# Shaping a minibinder against archaeal Caspase-1 p20

The target was Caspase-1, p20, from Archaea.

Target sequence, possibly a single domain of the protein: MMKVIESLTSKVMQGDGPSCLRLGRLYYVGQGVERNVRTAMALYYSAELSGDVDTLRELGRMFLEGDFAPADARRAAQIYRKAADMGDPYSQLALGRMYQEGTGVEYSSEKAWEYISAAARGGMA

Starting minibinder, 67 residues long: SLEDELRPILDKYIKKFAKKAADDPPLVKLLAAIARQIFRQFVAGPTPNAKEDFEDQLQFFYDTFLN

Predicted complex (target, then binder):
Amino acid sequence: MMKVIESLTSKVMQGDGPSCLRLGRLYYVGQGVERNVRTAMALYYSAELSGDVDTLRELGRMFLEGDFAPADARRAAQIYRKAADMGDPYSQLALGRMYQEGTGVEYSSEKAWEYISAAARGGMA
Amino acid sequence: SLEDELRPILDKYIKKFAKKAADDPPLVKLLAAIARQIFRQFVAGPTPNAKEDFEDQLQFFYDTFLN
Repeated sequence: MMKVIESLTSKVMQGDGPSCLRLGRLYYVGQGVERNVRTAMALYYSAELSGDVDTLRELGRMFLEGDFAPADARRAAQIYRKAADMGDPYSQLALGRMYQEGTGVEYSSEKAWEYISAAARGGMA
Repeated sequence: SLEDELRPILDKYIKKFAKKAADDPPLVKLLAAIARQIFRQFVAGPTPNAKEDFEDQLQFFYDTFLN
């Protein structure tokens, strides 16, 4: 456990998005470290800054569903938009659905269609 | 140089983070790393108002996650 935390911390210091996400989850639940939600939120912010598309997609899901994070649809939409604009089909579909429902964003059938269509072209079959 | 102009802002915010989280030295170390990550991004991809943009981003982080 201590070696895992030390390895993750070292990668976090280098800006590694996946490691920021993993360590953030450990702090959120208090596994191997004392639970610290503020530290988890800071790590999620660092993960978002990494620009890693897989990390952004998972962060978006986590904040949308309240999984390892407080539910925050507005923040989920902001995160999904970054991944969607990088071409991630899953994030494009998720954001499109959010526009369709008015979840975390103002309802927009036009933007919903734009993102859903982009997801379909990217192979989200 | 841009790096020389941004470094005082970086140092200022590292001190602000250390003051806010003084009772948690591992958190202080993490917050400093995040600030340096932002610093490297601005040095690598400068904007016309990089000094103001860098400070605004650090203040946004401070206000959002530490206040």

Nothing here was measured in a lab: the structures and all effects on binding are computed predictions.

## Side chains along helices 2 and 3

Trial 1 combined K29Y and Q37A in the binder's helix 2 with L66W in helix 3, and was predicted to be deleterious relative to the starting design, which served as the reference. The edits added two aromatic rings while removing a positive charge and an amide. Neither design could be placed reliably on the target, so the loss could not be traced to a contact or to any one edit.

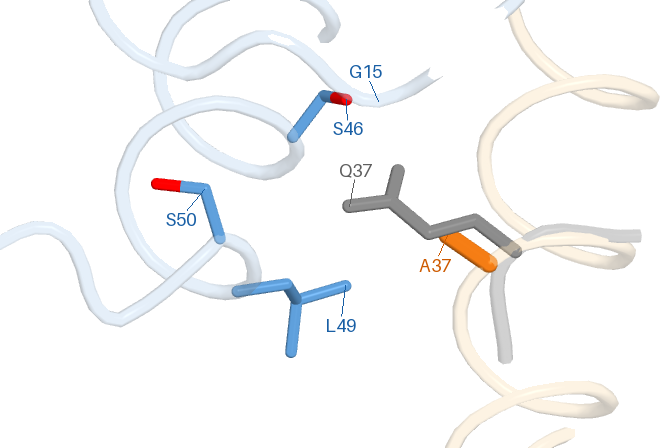
The binder's Q37A edit, with the old side chain in gray, the new one in orange, and target residues G15, S46, L49 and S50 in blue. The close-ups each come from a single predicted structure, whose polar contacts are dashed; the discussion ignores those that don't recur across predictions.

In trial 2, L66Y alone was predicted to be neutral. A leucine near the end of helix 3 became a larger ring with a hydroxyl group, but the binder's position on the target remained uncertain. The edit was set aside.

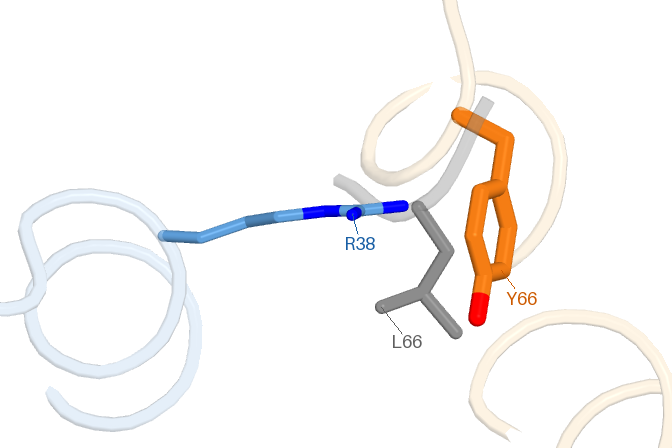
L66Y on the binder, shown with target R38.

Trial 3 made the edit Q57Y in helix 3 and gave a predicted loss. Tyrosine can form hydrogen bonds, as glutamine can, but it is bulkier and less flexible. With no dependable model of the complex, it was unclear which difference mattered.

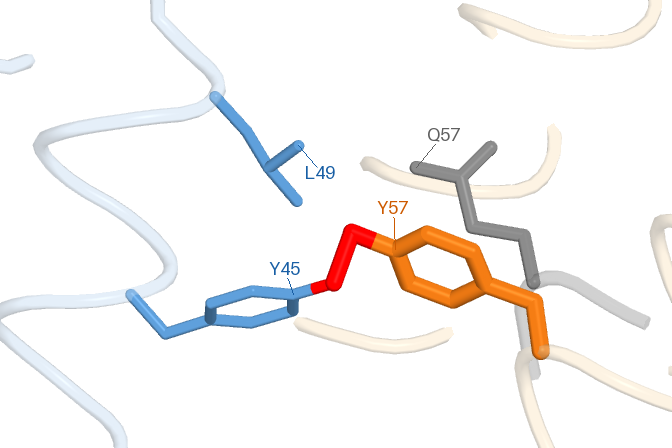
The binder's Q57Y edit with target Y45 and L49.

F61K, one turn further along helix 3, was predicted to be deleterious in trial 4. It exchanged a hydrophobic ring for a long, positively charged side chain. Burying a charge without a partner is generally costly, though the docking was too uncertain to show whether that happened here.

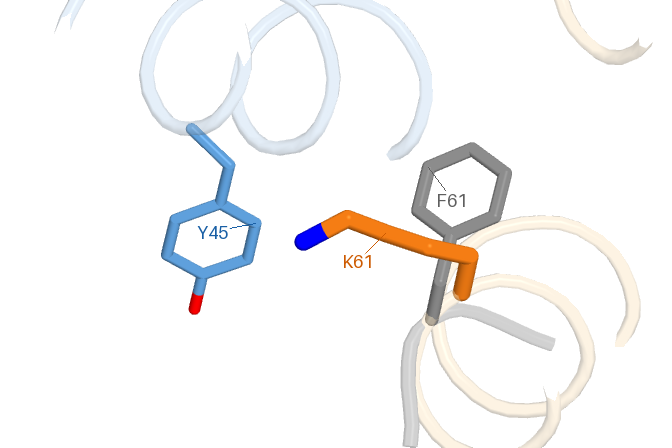
F61K with target Y45, the old binder superimposed on the new pose.

Trial 5 tested Q57F, and the result was a predicted loss. Again, no trustworthy binding mode emerged. Since phenylalanine and tyrosine both fared poorly at this position, their shared ring seemed a likelier cause than tyrosine's hydroxyl.

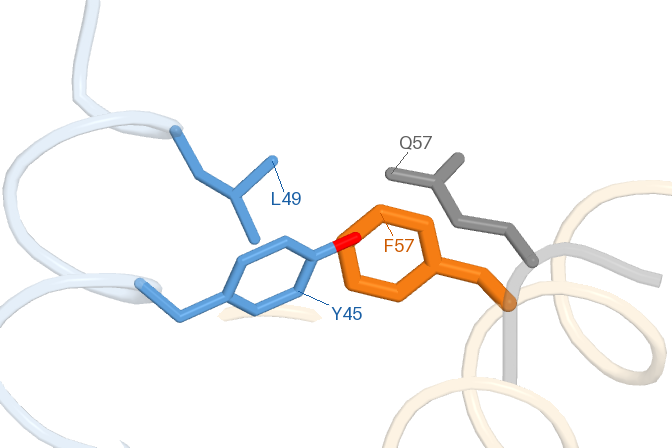
Q57F on the binder, drawn with target Y45 and L49.

## Helix 2 and the loop before it

Trial 6 joined the loop edit D24N to L30T and I34M in helix 2, a set predicted to be neutral. It removed a negative charge, made position 30 smaller and more polar, and put a more flexible hydrophobic chain at 34. The binder's placement stayed unresolved, and the individual effects could have been small or could have cancelled. None of the edits was kept.

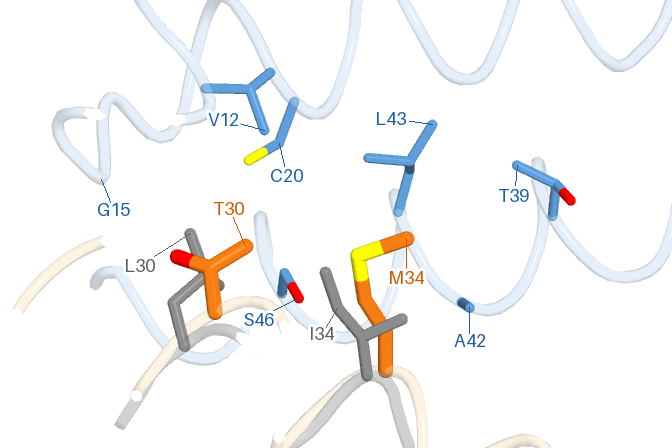
I34M and L30T with target residues including V12, T39, A42, L43 and S46, the old binder overlaid on the new pose.

In trial 7, L27H near the start of helix 2 made no appreciable difference to predicted binding. The histidine rested against target T39 and formed a hydrogen bond with it, which leucine's side chain cannot do. The reference offered no reliable contacts for comparison, but a plausible hydrogen bond was evidently not enough to improve the design. The starting sequence remained the reference.

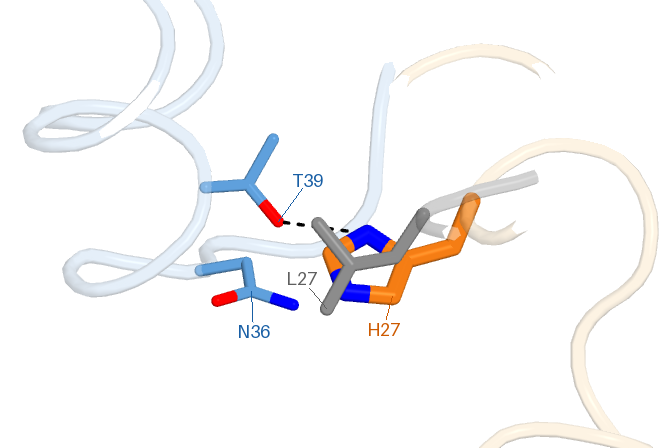
The binder's L27H edit with target N36 and T39.

## Around target A42, L43 and Y45

Trial 8 made the edit F61V in helix 3 and produced a large predicted gain. Whereas the phenylalanine version had no well-defined place on the target, V61 packed against target Y45. Valine is hydrophobic like phenylalanine but much more compact, so it may have let the helix settle where the ring did not fit. That reading also fits the loss with lysine, which is neither compact nor uncharged. The F61V design became the reference.

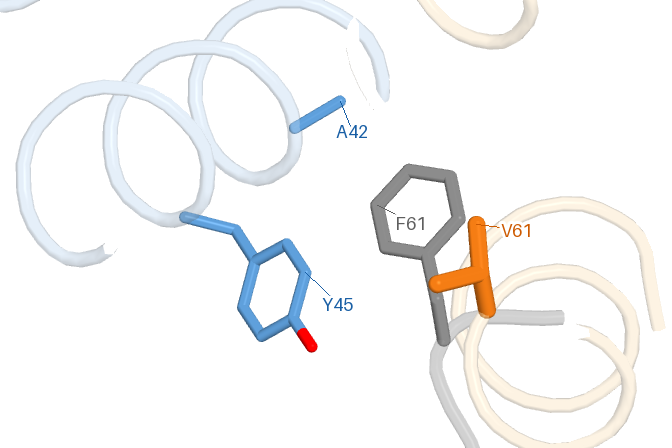
F61V on the binder, shown with target A42 and Y45.

L30V in helix 2 was predicted to be beneficial in trial 9. Both leucine and valine sat against target A42 and L43, a nonpolar patch suited to either. The difference appeared a turn away, where binder P26 now met target Y27. Perhaps the shorter side chain allowed the start of helix 2 to lie closer to the target. L30V joined F61V in the reference.

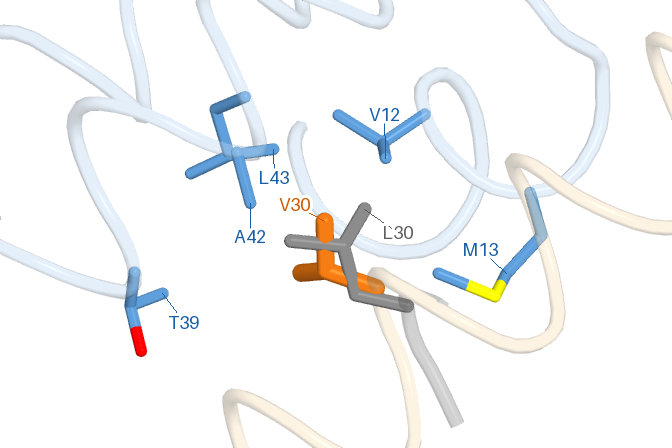
The binder's L30V edit with target V12, M13, T39, A42 and L43.

Trial 10 combined P26W and K29W in helix 2 with F65M in helix 3, and was predicted to be strongly deleterious. W26 kept the contact with target Y27, added a hydrogen bond to it and reached target T9. W29 lay against target M13 as the lysine had, and M65 touched the same target residues as F65: M41, A42 and Y45. Elsewhere, however, binder A33 lost its contact with target M13.

Two tryptophans may have crowded helix 2, or methionine may have filled the phenylalanine's space less snugly. The trial could not separate these possibilities, but it showed that new contacts can accompany a much poorer prediction.

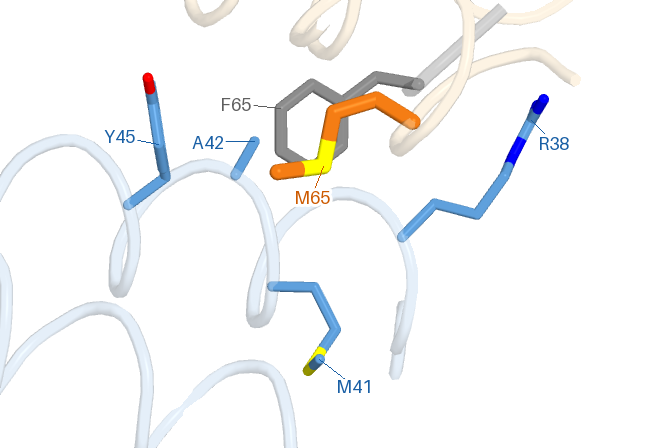
F65M on the binder, drawn with target R38, M41, A42 and Y45.

## Helix 3 beside target Y45 and L49

In trial 11, F60Y was predicted to be neutral. Either ring leaned on target Y45, and the added hydroxyl made no new hydrogen bond to the target. The interaction appeared essentially unchanged, and the reference kept F60.

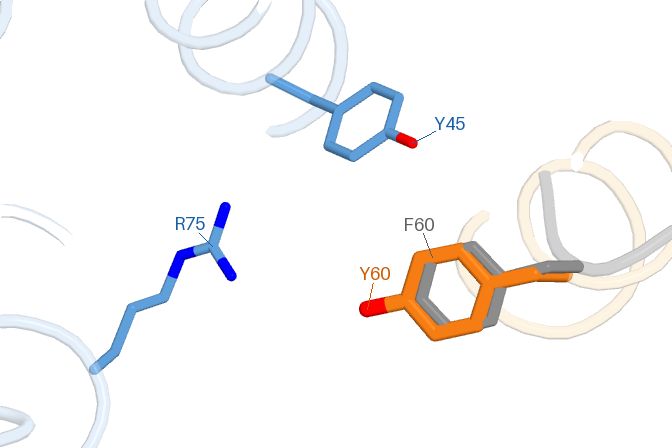
The binder's F60Y edit with target Y45 and R75.

Trial 12 introduced Q57M and brought a large predicted loss. Glutamine only grazed target Y45 and L49, and methionine did the same, so the contacts did not explain the result. The two side chains are similar in length, but methionine lacks the polar amide. One possibility is that a flexible, polar group suited this edge of the interface, which would also fit the earlier losses with aromatic rings.

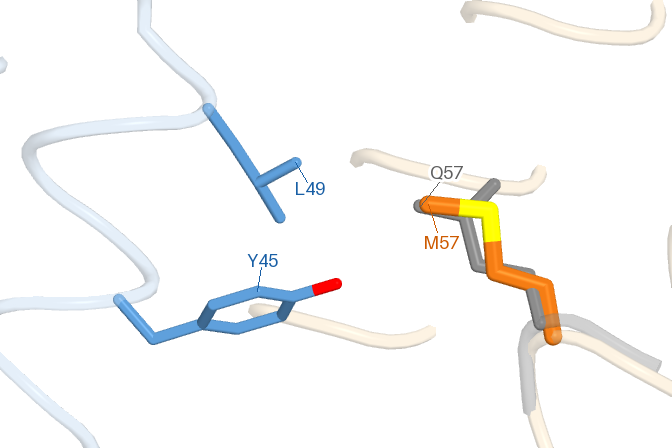
Q57M on the binder, shown with target Y45 and L49.

Trial 13 grouped D11E in helix 1 with F60Y and Y62F in helix 3, leaving predicted binding about where it was. Position 60 again kept its contact with target Y45, while binder positions 11 and 62 had no lasting contact with the target before or after. These were conservative swaps, two of them off the binding surface, which probably accounted for the flat result. None was carried forward.

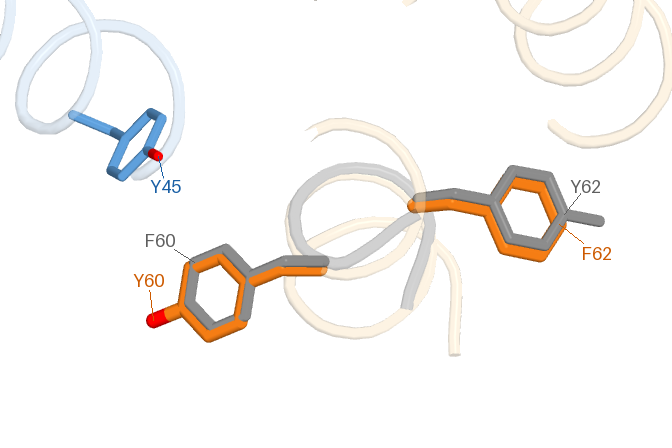
The binder's F60Y and Y62F edits with target Y45.

Q57A was predicted to be deleterious in trial 14. Alanine gave up glutamine's light touch on target Y45 and L49, and binder V61 also lost its packing against Y45. Q57 may therefore have helped to position this stretch of helix 3. Aromatic, flexible nonpolar and small replacements had each fared worse than glutamine, which stayed in the reference.

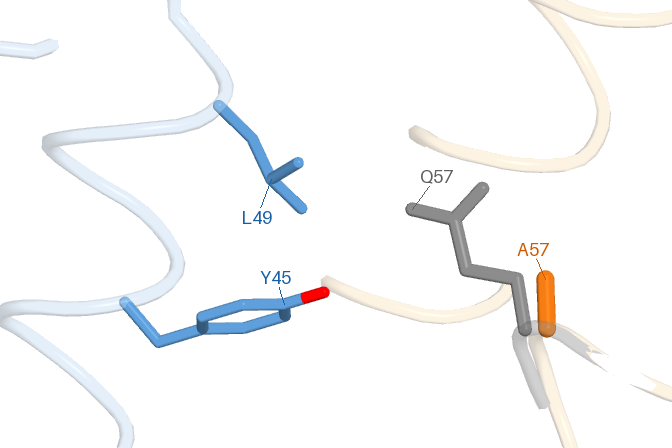
Q57A on the binder, drawn with target Y45 and L49.

## Helix 2 between target Y27 and S46

Trial 15 changed three successive turns of helix 2 with P26S, V30F and I34S, and the combination was predicted to be neutral. S26 stayed against target Y27 and added hydrogen bonds to target N36 and T39. F30 kept valine's contact with target L43 and lost A42, while spreading across T9, V12, M13, L23, Y27 and T39. S34 still touched target Y45, but traded isoleucine's packing on target A42 and S46 for a hydrogen bond to S46.

Unedited residues gained contacts too. Binder L31 met target A42, and the backbones of binder L27 and F65 formed hydrogen bonds to target T39 and R38, respectively. Polar groups must shed water before they can pair, and that cost, along with the lost isoleucine packing, may have offset the additions. The reference did not change.

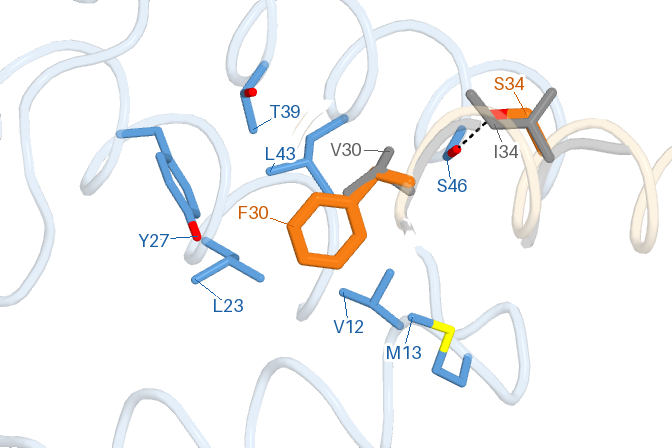
The binder's V30F and I34S edits with target V12, M13, L23, Y27, T39, L43 and S46.

## Position 60 and sites outside the contact surface

Trial 16 combined D23G in the loop, F42I in helix 2 and F60H in helix 3, for a predicted gain. Binder positions 23 and 42 made no consistent contact with the target in either design, and H60 only brushed target Y45, where F60 had packed against it. The contacts thus gave no clear reason for the improvement. Glycine might have relaxed the loop, isoleucine might have altered the binder's own packing, or histidine might have suited a partly exposed site. No variant isolated these effects, and all three edits entered the reference together.

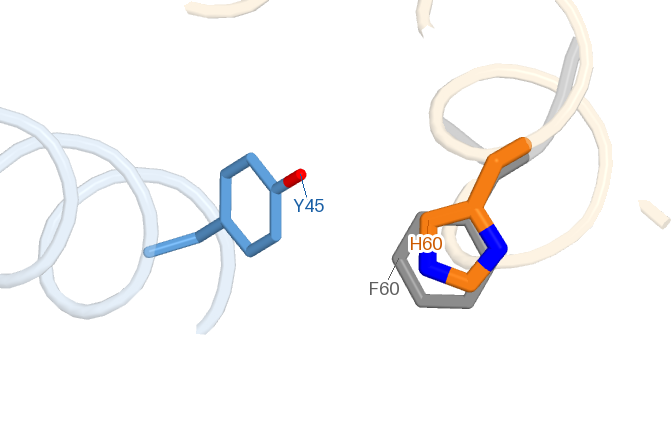
F60H on the binder, shown with target Y45.

## The interface as a whole

The best design was the one from trial 16, carrying D23G, L30V, F42I, F60H and F61V. It represented a large predicted gain over the start, and its interface was modelled with confidence.

Its sequence: SLEDELRPILDKYIKKFAKKAAGDPPLVKVLAAIARQIFRQIVAGPTPNAKEDFEDQLQHVYDTFLN

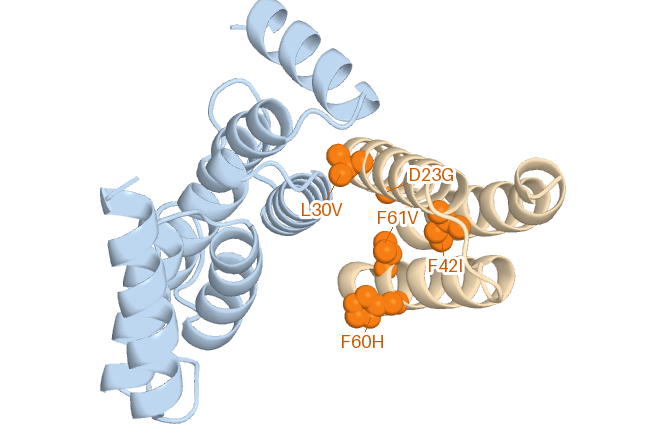
The whole final complex, with the target in pale blue, the binder in pale orange, and side chains that differ from the start as orange spheres.

The predictions favor a binder that lays two helices over a largely hydrophobic patch formed by target M41, A42, L43, Y45 and L49. In the best design, helix 2 supplied branched aliphatic side chains: V30 on target A42 and L43, I34 on A42, Y45 and S46, and I38 on L49. Helix 3 set V61 against target Y45 and the aromatic F65 across M41, A42 and Y45. The clearest evidence was for compact hydrophobic residues at binder positions 61 and 30, where valine gave predicted gains as a single edit, although phenylalanine at 30 was tolerated alongside serines at 26 and 34.

Around that core, binder P26 rested on target Y27, while K29 and A33 covered target M13. Binder L27 lay against target R38, with a backbone hydrogen bond to target T39. Polar binder side chains supplied further hydrogen bonds: D24 to target N36, Q37 to target S46, and Q41 to the backbone of target L49. Most of these positions were never edited alone, so their preferences are less certain.

The predictions also favor keeping glutamine at binder position 57, despite its faint contacts, while position 60 accommodated phenylalanine, tyrosine or, with other edits, histidine. They argue against a bulky ring or a lysine at 61, and against combining tryptophans at 26 and 29 with methionine at 65. On this surface, they favor hydrophobic side chains sized to fit, with polar residues at the edges, over bulk that merely adds contacts.